Designing a nanobody against flagellar FliJ

The target is the flagellar FliJ protein: MNYIERIYSELVDLKGTVNILQIEMKEINSKFEDILIKIRETEFNVSQSVEMYKRLQEFLQERRLLRAQIEEMEVQYEILGGDEQLKKYEKALDFKEVKKDREFKKDKKYYRDKKYYNNFREDLKEKAIDLYHIV

The starting nanobody, numbered sequentially along its chain, is: QVQLQESGGGSVQAGGSLRLSCVASGSISNIIVTDWYRQAPGKQRELVAGIGKLGSTKYGDFVKGRFTISRDNAKNTVYLQMDSLKPEDTAVYYCAALVTDDGGGFDKYWGHGTQVTVSS

Predicted structure:
Amino acid sequence: MNYIERIYSELVDLKGTVNILQIEMKEINSKFEDILIKIRETEFNVSQSVEMYKRLQEFLQERRLLRAQIEEMEVQYEILGGDEQLKKYEKALDFKEVKKDREFKKDKKYYRDKKYYNNFREDLKEKAIDLYHIV
Amino acid sequence: QVQLQESGGGSVQAGGSLRLSCVASGSISNIIVTDWYRQAPGKQRELVAGIGKLGSTKYGDFVKGRFTISRDNAKNTVYLQMDSLKPEDTAVYYCAALVTDDGGGFDKYWGHGTQVTVSS
């Protein structure tokens, strides 16, 4: 697996994880609204009030923790280029897959695939040259 | 630290079903997401399904409702039910767990993988 394929895989993983946690945040926020409705509509005795307070404290701590996890991962995803960078990798990998698929219909495909491959490598070469200007 | 063990792989005819299991051990209370990935020879690893700590799920686009991820918290086991299997589903399937640490960092732990082979 080359470096582009590895980085793409990590970006897909990170985006997927953020999506899962965001769905869980929506579920937590919905449960929070349900708790508020129950508090508004229910008369509690002292013992019930203590238990509801403890449940609310645990819920608020859990919600704060999840929000922090989402925020940290969202920052990492955006620093790595986010959706725009993910689309660039998808486009680059799509050209590579087209090249592999056309090997069955050799002859004229060979010359066409060689052109696409060379263009792809020239783009990477330019990016690598820019990176080495820093060193 | 988290250890993951996959099981349930094997060979099946197209249209058949398999259920994969991933048993977690060690510091499992810190797991926030458990995923299934797959990798076919010469292809990049791709997300199959994921399940969050609260049971929220996500699926790769190729799944199209054929696979279902679930969890049994009493057994610390995540399942992948695979139905309507196709030859293109042939791959090594990996369980992965994303774990948070006390410092706000994240670590990813991987199982050894289990082979799934779907014949025409």

All structures here are computer models, and the effects on binding are predictions that no experiment has tested.

Problem: With the starting nanobody as the reference, what happens on changing its CDR1 residue Val33 to His?

Solution: The predicted effect is strongly negative, and the reference stays. Val33 rests against the target's Ile20, whereas the variant cannot be placed reliably. A larger, polar ring probably suits this hydrophobic spot poorly.

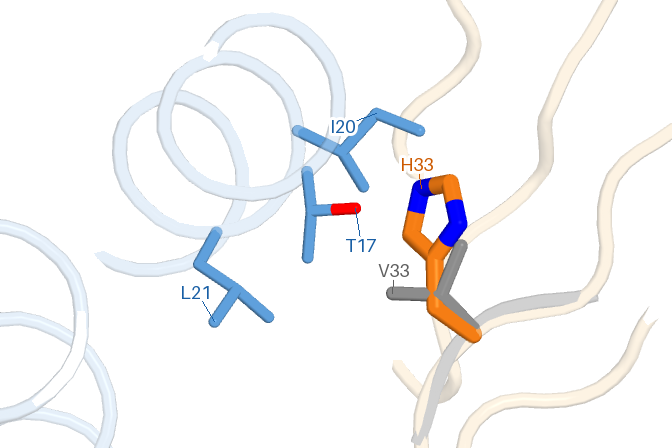
Val33 to His is overlaid on the reference pose near target Thr17, Ile20 and Leu21, with the old side chain gray, the new orange and the target blue. Dashes in these pictures mark polar contacts in a single prediction; the text goes by what most predictions agree on, which may be fewer bonds.

Problem: The next step changes the binder's Ile32 to Leu in CDR1 and Gly52 to Ala in CDR2. How does it fare?

Solution: The predicted effect is positive, making this the new reference. Leu32 keeps the contact with target Gln69. Gly52 only grazes target Ile20 and Glu24, while Ala52 sits against both, so its methyl group may fill a small gap, though neither change is tested alone. Some contacts disappear, including the hydrogen bond from binder Ser56 to target Glu27, but binder Asp35 also stops crowding the like-charged target Asp13.

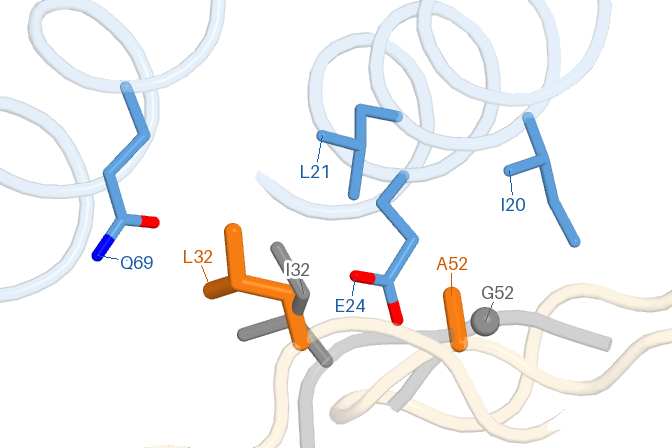
Gly52 to Ala and Ile32 to Leu are shown with target Ile20, Leu21, Glu24 and Gln69.

Problem: What follows from changing the binder's Leu32 to Phe and, in CDR2, Ser56 to Lys?

Solution: This pair has a strongly negative predicted effect and is dropped. In the reference, Leu32 meets target Gln69, and Ser56 lies against target Ile20 and Glu24. The variant has no dependable pose. Lysine might seem a good partner for glutamate, but either enlarged side chain could be too bulky.

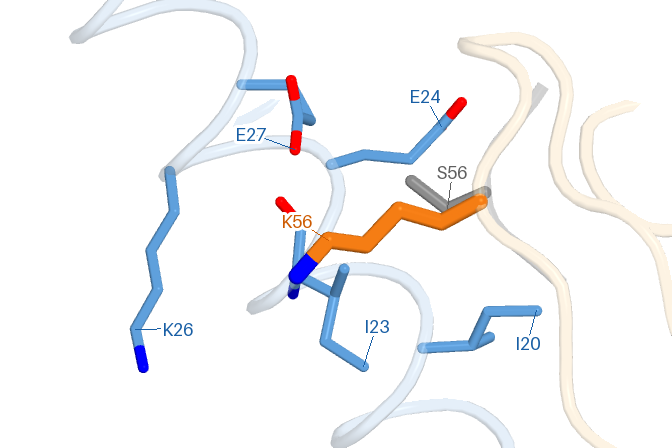
Ser56 to Lys is overlaid on the reference pose near target Ile20, Glu24 and Glu27.

Problem: How does the binder respond to Ile51 to Leu in CDR2 with Phe106 to Tyr in CDR3?

Solution: The predicted effect is neutral, so the reference stands. Either residue at 51 only brushes target Ile20. Phe106 contacts target Glu72, Met73 and Gln76; Tyr106 trades Glu72 for Gln69 and hydrogen-bonds to Gln76. Binder Thr100 gains a hydrogen bond to Gln69, while binder Gly55 loses its backbone bond to target Glu24. These shifts may cancel.

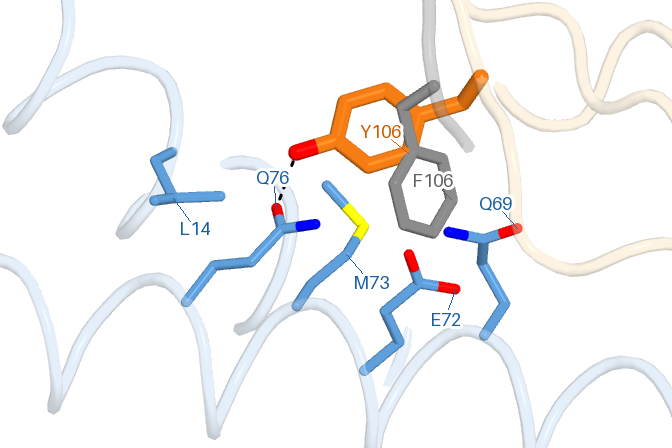
Phe106 to Tyr is shown with target Gln69, Glu72, Met73 and Gln76.

Problem: What about changing Gly104 to Tyr and Phe106 to Arg, both in the binder's CDR3?

Solution: Again the predicted effect is neutral, and neither change is kept. Tyr104 leans on target Glu72, which glycine hardly reaches. Arg106 preserves the contact with target Met73, forms a salt bridge with Glu72 and hydrogen-bonds to Gln69 and Gln76. The chemistry looks complementary, and the contacts do not explain why no gain results.

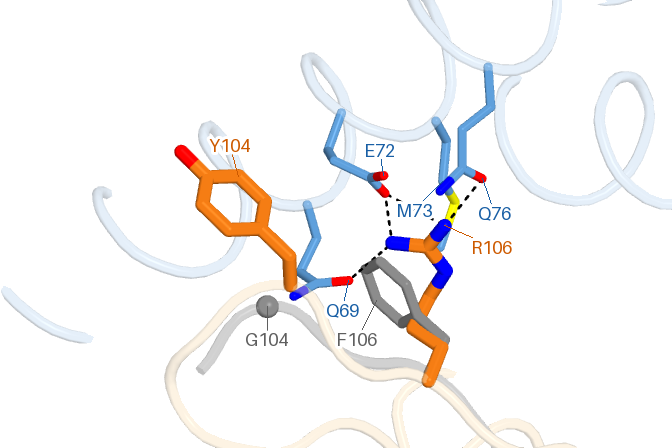
Phe106 to Arg and Gly104 to Tyr are shown near target Gln69, Glu72, Met73 and Gln76, with the old binder overlaid on the new pose.

Problem: Suppose the step changes the binder's Leu54 to Ile in CDR2 and Gly103 to Lys in CDR3. What results?

Solution: A strongly negative effect is predicted, and both are discarded. Leu54 nestles against target Glu24 and Ile28, with its backbone hydrogen-bonded to Glu24; Gly103 has no lasting target contact. The variant finds no convincing placement. Isoleucine branches next to the backbone and might disturb CDR2, but Lys103 could also be responsible.

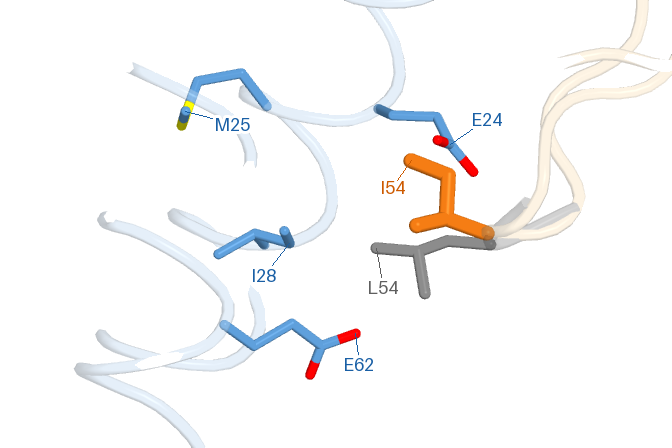
Leu54 to Ile is overlaid on the reference pose near target Glu24 and Ile28.

Problem: What comes of changing the binder's Ala52 to Tyr along with Leu98 to Val in CDR3?

Solution: The prediction is strongly negative, leaving the reference in place. Ala52 fits against target Ile20 and Glu24, and Leu98 against target Met73, but the variant's position is uncertain. Tyrosine plausibly overfills the space alanine occupies, and the shorter valine may fall short of Met73.

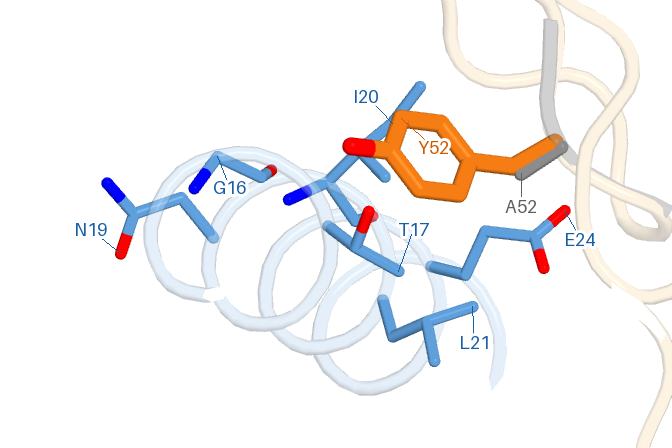
Ala52 to Tyr is overlaid on the reference pose near target Thr17, Ile20, Leu21 and Glu24.

Problem: What is the effect of Gly55 to Ala alone, in the binder's CDR2?

Solution: Its predicted effect is strongly negative, so glycine stays. The Gly55 backbone hydrogen-bonds to target Glu24, and with alanine no trustworthy complex emerges. Glycine can adopt backbone angles that other residues resist, and this turn may need them.

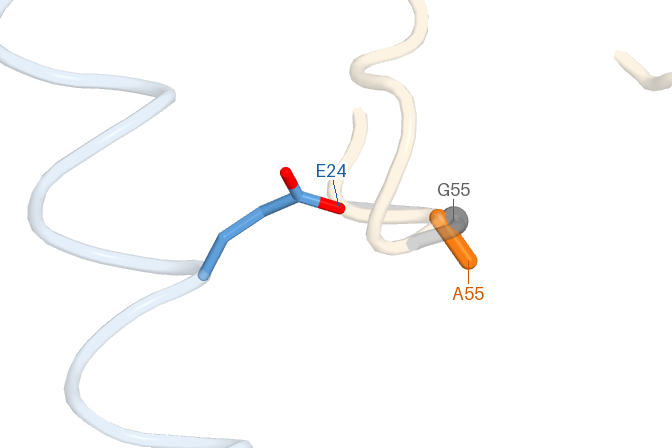
Gly55 to Ala is overlaid on the reference pose beside target Glu24.

Problem: How do Ile51 to Ala and Leu98 to Tyr work together in the binder?

Solution: Together they have a strongly negative predicted effect and are set aside. Ile51 scarcely meets target Ile20, Leu98 lies against target Met73, and the variant lacks a reliable pose. Shrinking Ile51 might weaken the support beneath CDR2, or tyrosine might fit poorly beside Met73.

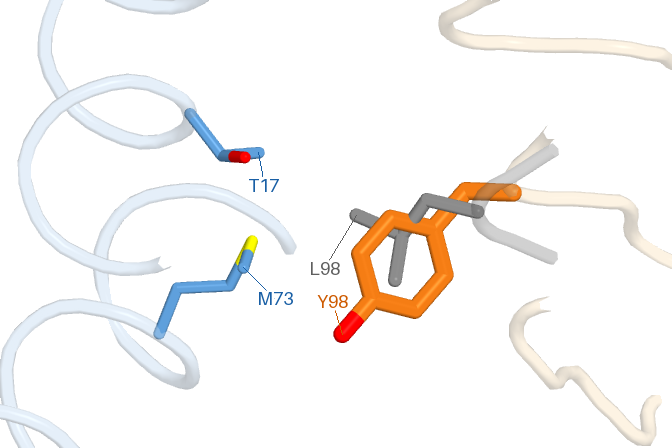
Leu98 to Tyr is overlaid on the reference pose near target Thr17 and Met73.

Problem: What happens on changing Lys108 to Asn in the binder's CDR3?

Solution: The predicted effect is strongly negative, and lysine is retained. Lys108 makes only faint contact with target Asp13 in the reference, though they form a salt bridge in the starting design. With the shorter, uncharged asparagine, the binder cannot be positioned reliably. Attraction to Asp13 may matter even without close contact.

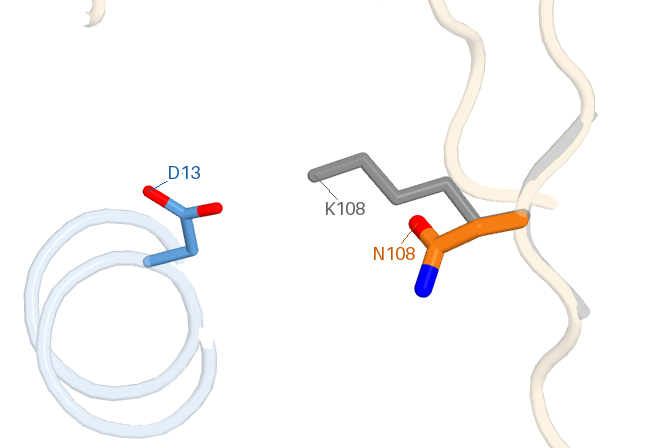
Lys108 to Asn is overlaid on the reference pose near target Asp13.

Problem: And what of Lys58 to Arg, in the binder's CDR2?

Solution: This change has a positive predicted effect and joins the reference. Lys58 lies along target Ile20. Arg58 keeps that contact and adds a hydrogen bond to the backbone of target Gly16. Since the charge is the same, arginine's longer reach and broader hydrogen-bonding tip probably account for the gain.

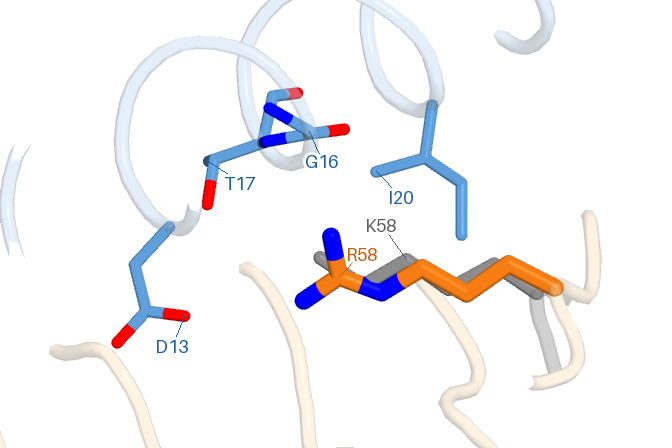
Lys58 to Arg is shown with target Asp13, Gly16, Thr17 and Ile20.

Problem: How does the binder fare when Gly55 to Ala is combined with Leu98 to Pro?

Solution: The predicted effect is strongly negative, and the reference holds. Ala55 loses glycine's backbone bond to target Glu24, and Pro98 gives up leucine's contacts with target Thr17 and Met73. Binder Leu32 and Val33 settle against target Leu21 without making up the loss. Ala55 is already unfavorable alone, so proline's share is unclear.

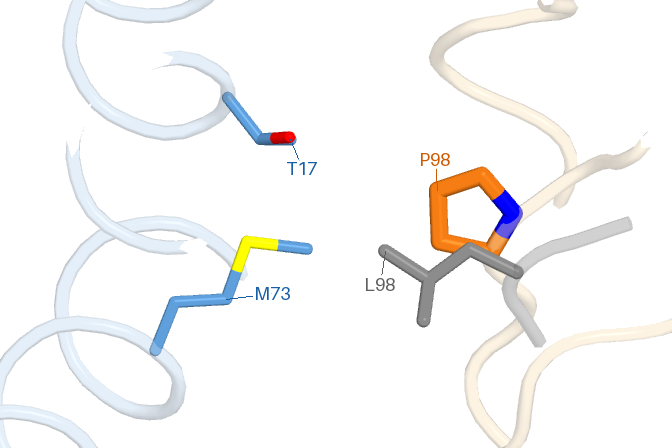
Leu98 to Pro is shown with target Thr17 and Met73.

Problem: What does changing the binder's Val33 to Ile and Leu54 to Ala do?

Solution: The predicted effect is neutral, and the pair is not adopted. Ile33 presses against target Thr17, Ile20 and Leu21, which valine only skims here. Ala54 retains leucine's backbone bond to target Glu24 and its contacts with Glu24 and Ile28, suggesting that a large side chain is not essential. Binder Ser56 gains a bond to the Glu24 backbone as binder Gly55 loses its bond to that residue.

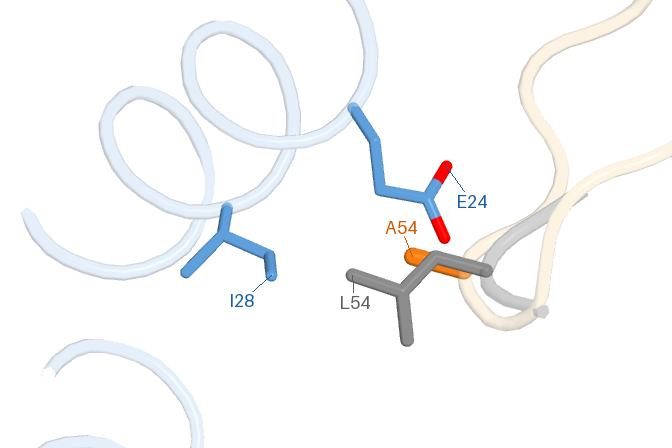
Leu54 to Ala is shown with target Glu24 and Ile28.

Problem: In the binder's CDR3, what follows from Thr100 to Ala and Gly104 to Lys?

Solution: Here too the prediction is neutral, with no update to the reference. Position 100 just grazes target Gln69 before and after. Lys104, like glycine, only brushes target Glu72, and it skims Ala68 as well. Its charge seems to add little without a salt bridge.

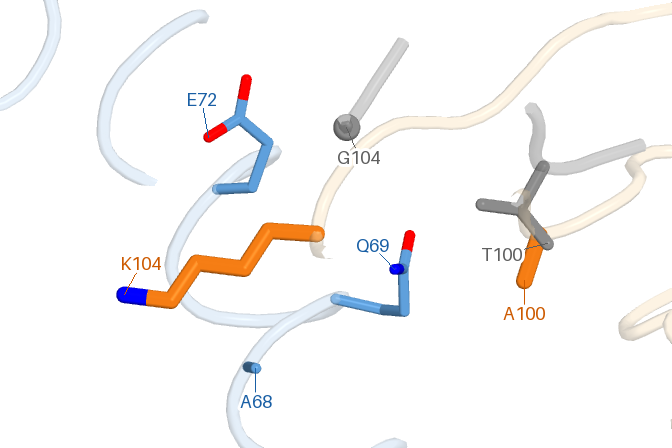
Gly104 to Lys and Thr100 to Ala are shown with target Ala68, Gln69 and Glu72.

Problem: What if the step changes only the binder's Gly103 to Glu?

Solution: The predicted effect is negligible, and glycine remains. Neither residue holds a contact with the target, so the new carboxylate probably just faces solvent.

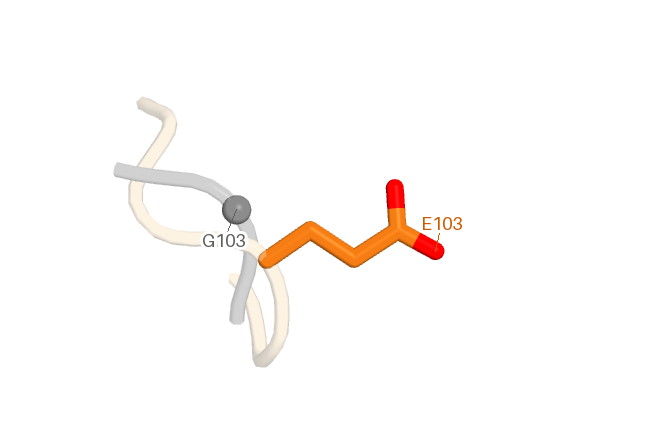
Gly103 to Glu is shown, with no target residue close enough to draw.

Problem: How does the binder's CDR2 respond to Ile51 to Val with Ser56 to Met?

Solution: These changes give a strongly negative predicted effect and are rejected. Ile51 makes no persistent target contact, but Ser56 hydrogen-bonds to target Glu24 through both backbone and side chain. The variant has no dependable pose. Methionine lacks the hydroxyl and needs more room, making it the likelier cause, although Val51 is not cleared.

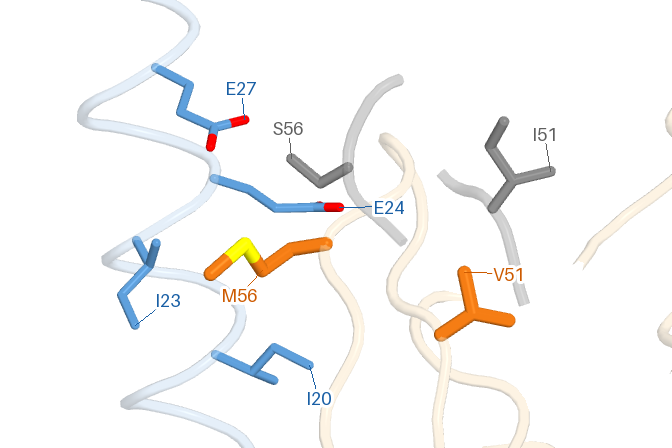
Ser56 to Met and Ile51 to Val are shown with target Ile20, Ile23, Glu24 and Glu27.

Problem: What results from Leu54 to Phe and Ser56 to Arg in the same binder loop?

Solution: The effect is predicted to be strongly negative, so the reference is unchanged. Both original residues hydrogen-bond to target Glu24, and Leu54 also touches target Ile28. No reliable placement is found for the variant. As with lysine and methionine, a long side chain at 56 may crowd the loop, though each comes with another change.

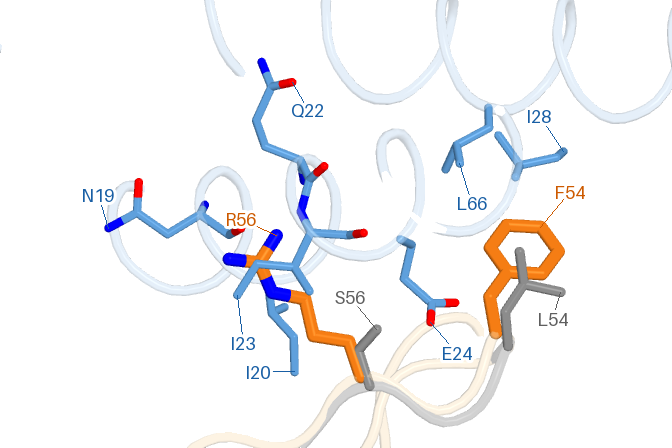
Ser56 to Arg and Leu54 to Phe are overlaid on the reference pose near target Ile20, Glu24 and Ile28.

Problem: What happens on changing Gly104 to Arg and Phe106 to Arg in the binder's CDR3?

Solution: The predicted effect is positive, and both enter the reference. Phe106 rests against target Glu72 and Met73; Arg106 keeps Met73, forms a salt bridge with Glu72 and hydrogen-bonds to Gln76. Arg104 only brushes target Gln69 and Glu72. Binder Leu32 gains contact with target Leu21, and binder Thr100 bonds to Gln69. Extra positive charge may suit this acidic patch, but Arg106 is neutral alongside Tyr104 in an earlier reference, so it cannot take sole credit.

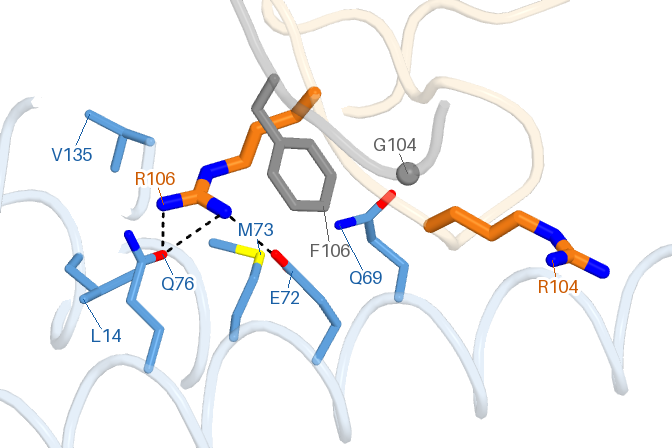
Phe106 to Arg and Gly104 to Arg are shown with target Gln69, Glu72, Met73 and Gln76.

The best design overall carries Leu32, Ala52, Arg58, Arg104 and Arg106. It is predicted to bind far better than the start, with moderate confidence in the modeled interface.

Its sequence is: QVQLQESGGGSVQAGGSLRLSCVASGSISNILVTDWYRQAPGKQRELVAGIAKLGSTRYGDFVKGRFTISRDNAKNTVYLQMDSLKPEDTAVYYCAALVTDDGRGRDKYWGHGTQVTVSS

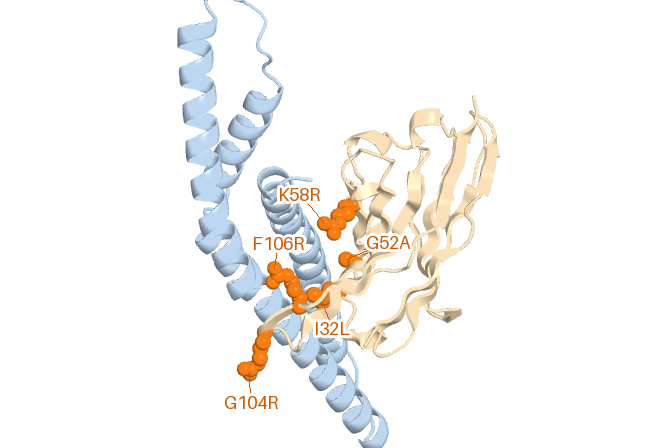
The final complex shows the target in pale blue and the binder in pale orange, with side chains that differ from the start as orange spheres.

The predictions favor a binder whose CDR2 fits closely around the target's Ile20 and Glu24, with the backbone of binder residues 53 to 56 hydrogen-bonding to Glu24. That fit goes with a small alanine at 52, glycine at 55 and serine at 56, plus arginine at 58 to reach the backbone of target Gly16. Aliphatic side chains suit binder positions 32, 33, 54 and 98, near target Leu21, Ile20, Ile28 and Met73, respectively.

Toward the target's Asp13, the models favor lysine at binder position 108, alongside a hydrogen bond from framework Tyr37. Near target Glu72 and Gln76, they favor arginines at binder positions 104 and 106 together, with 106 making the close contacts.

The clearest changes to avoid in the binder are histidine at 33, alanine at 55 and asparagine at 108. Bulk at 52 or 56 and replacements for Leu98 also look unfavorable in these predictions, though that evidence comes only from paired changes.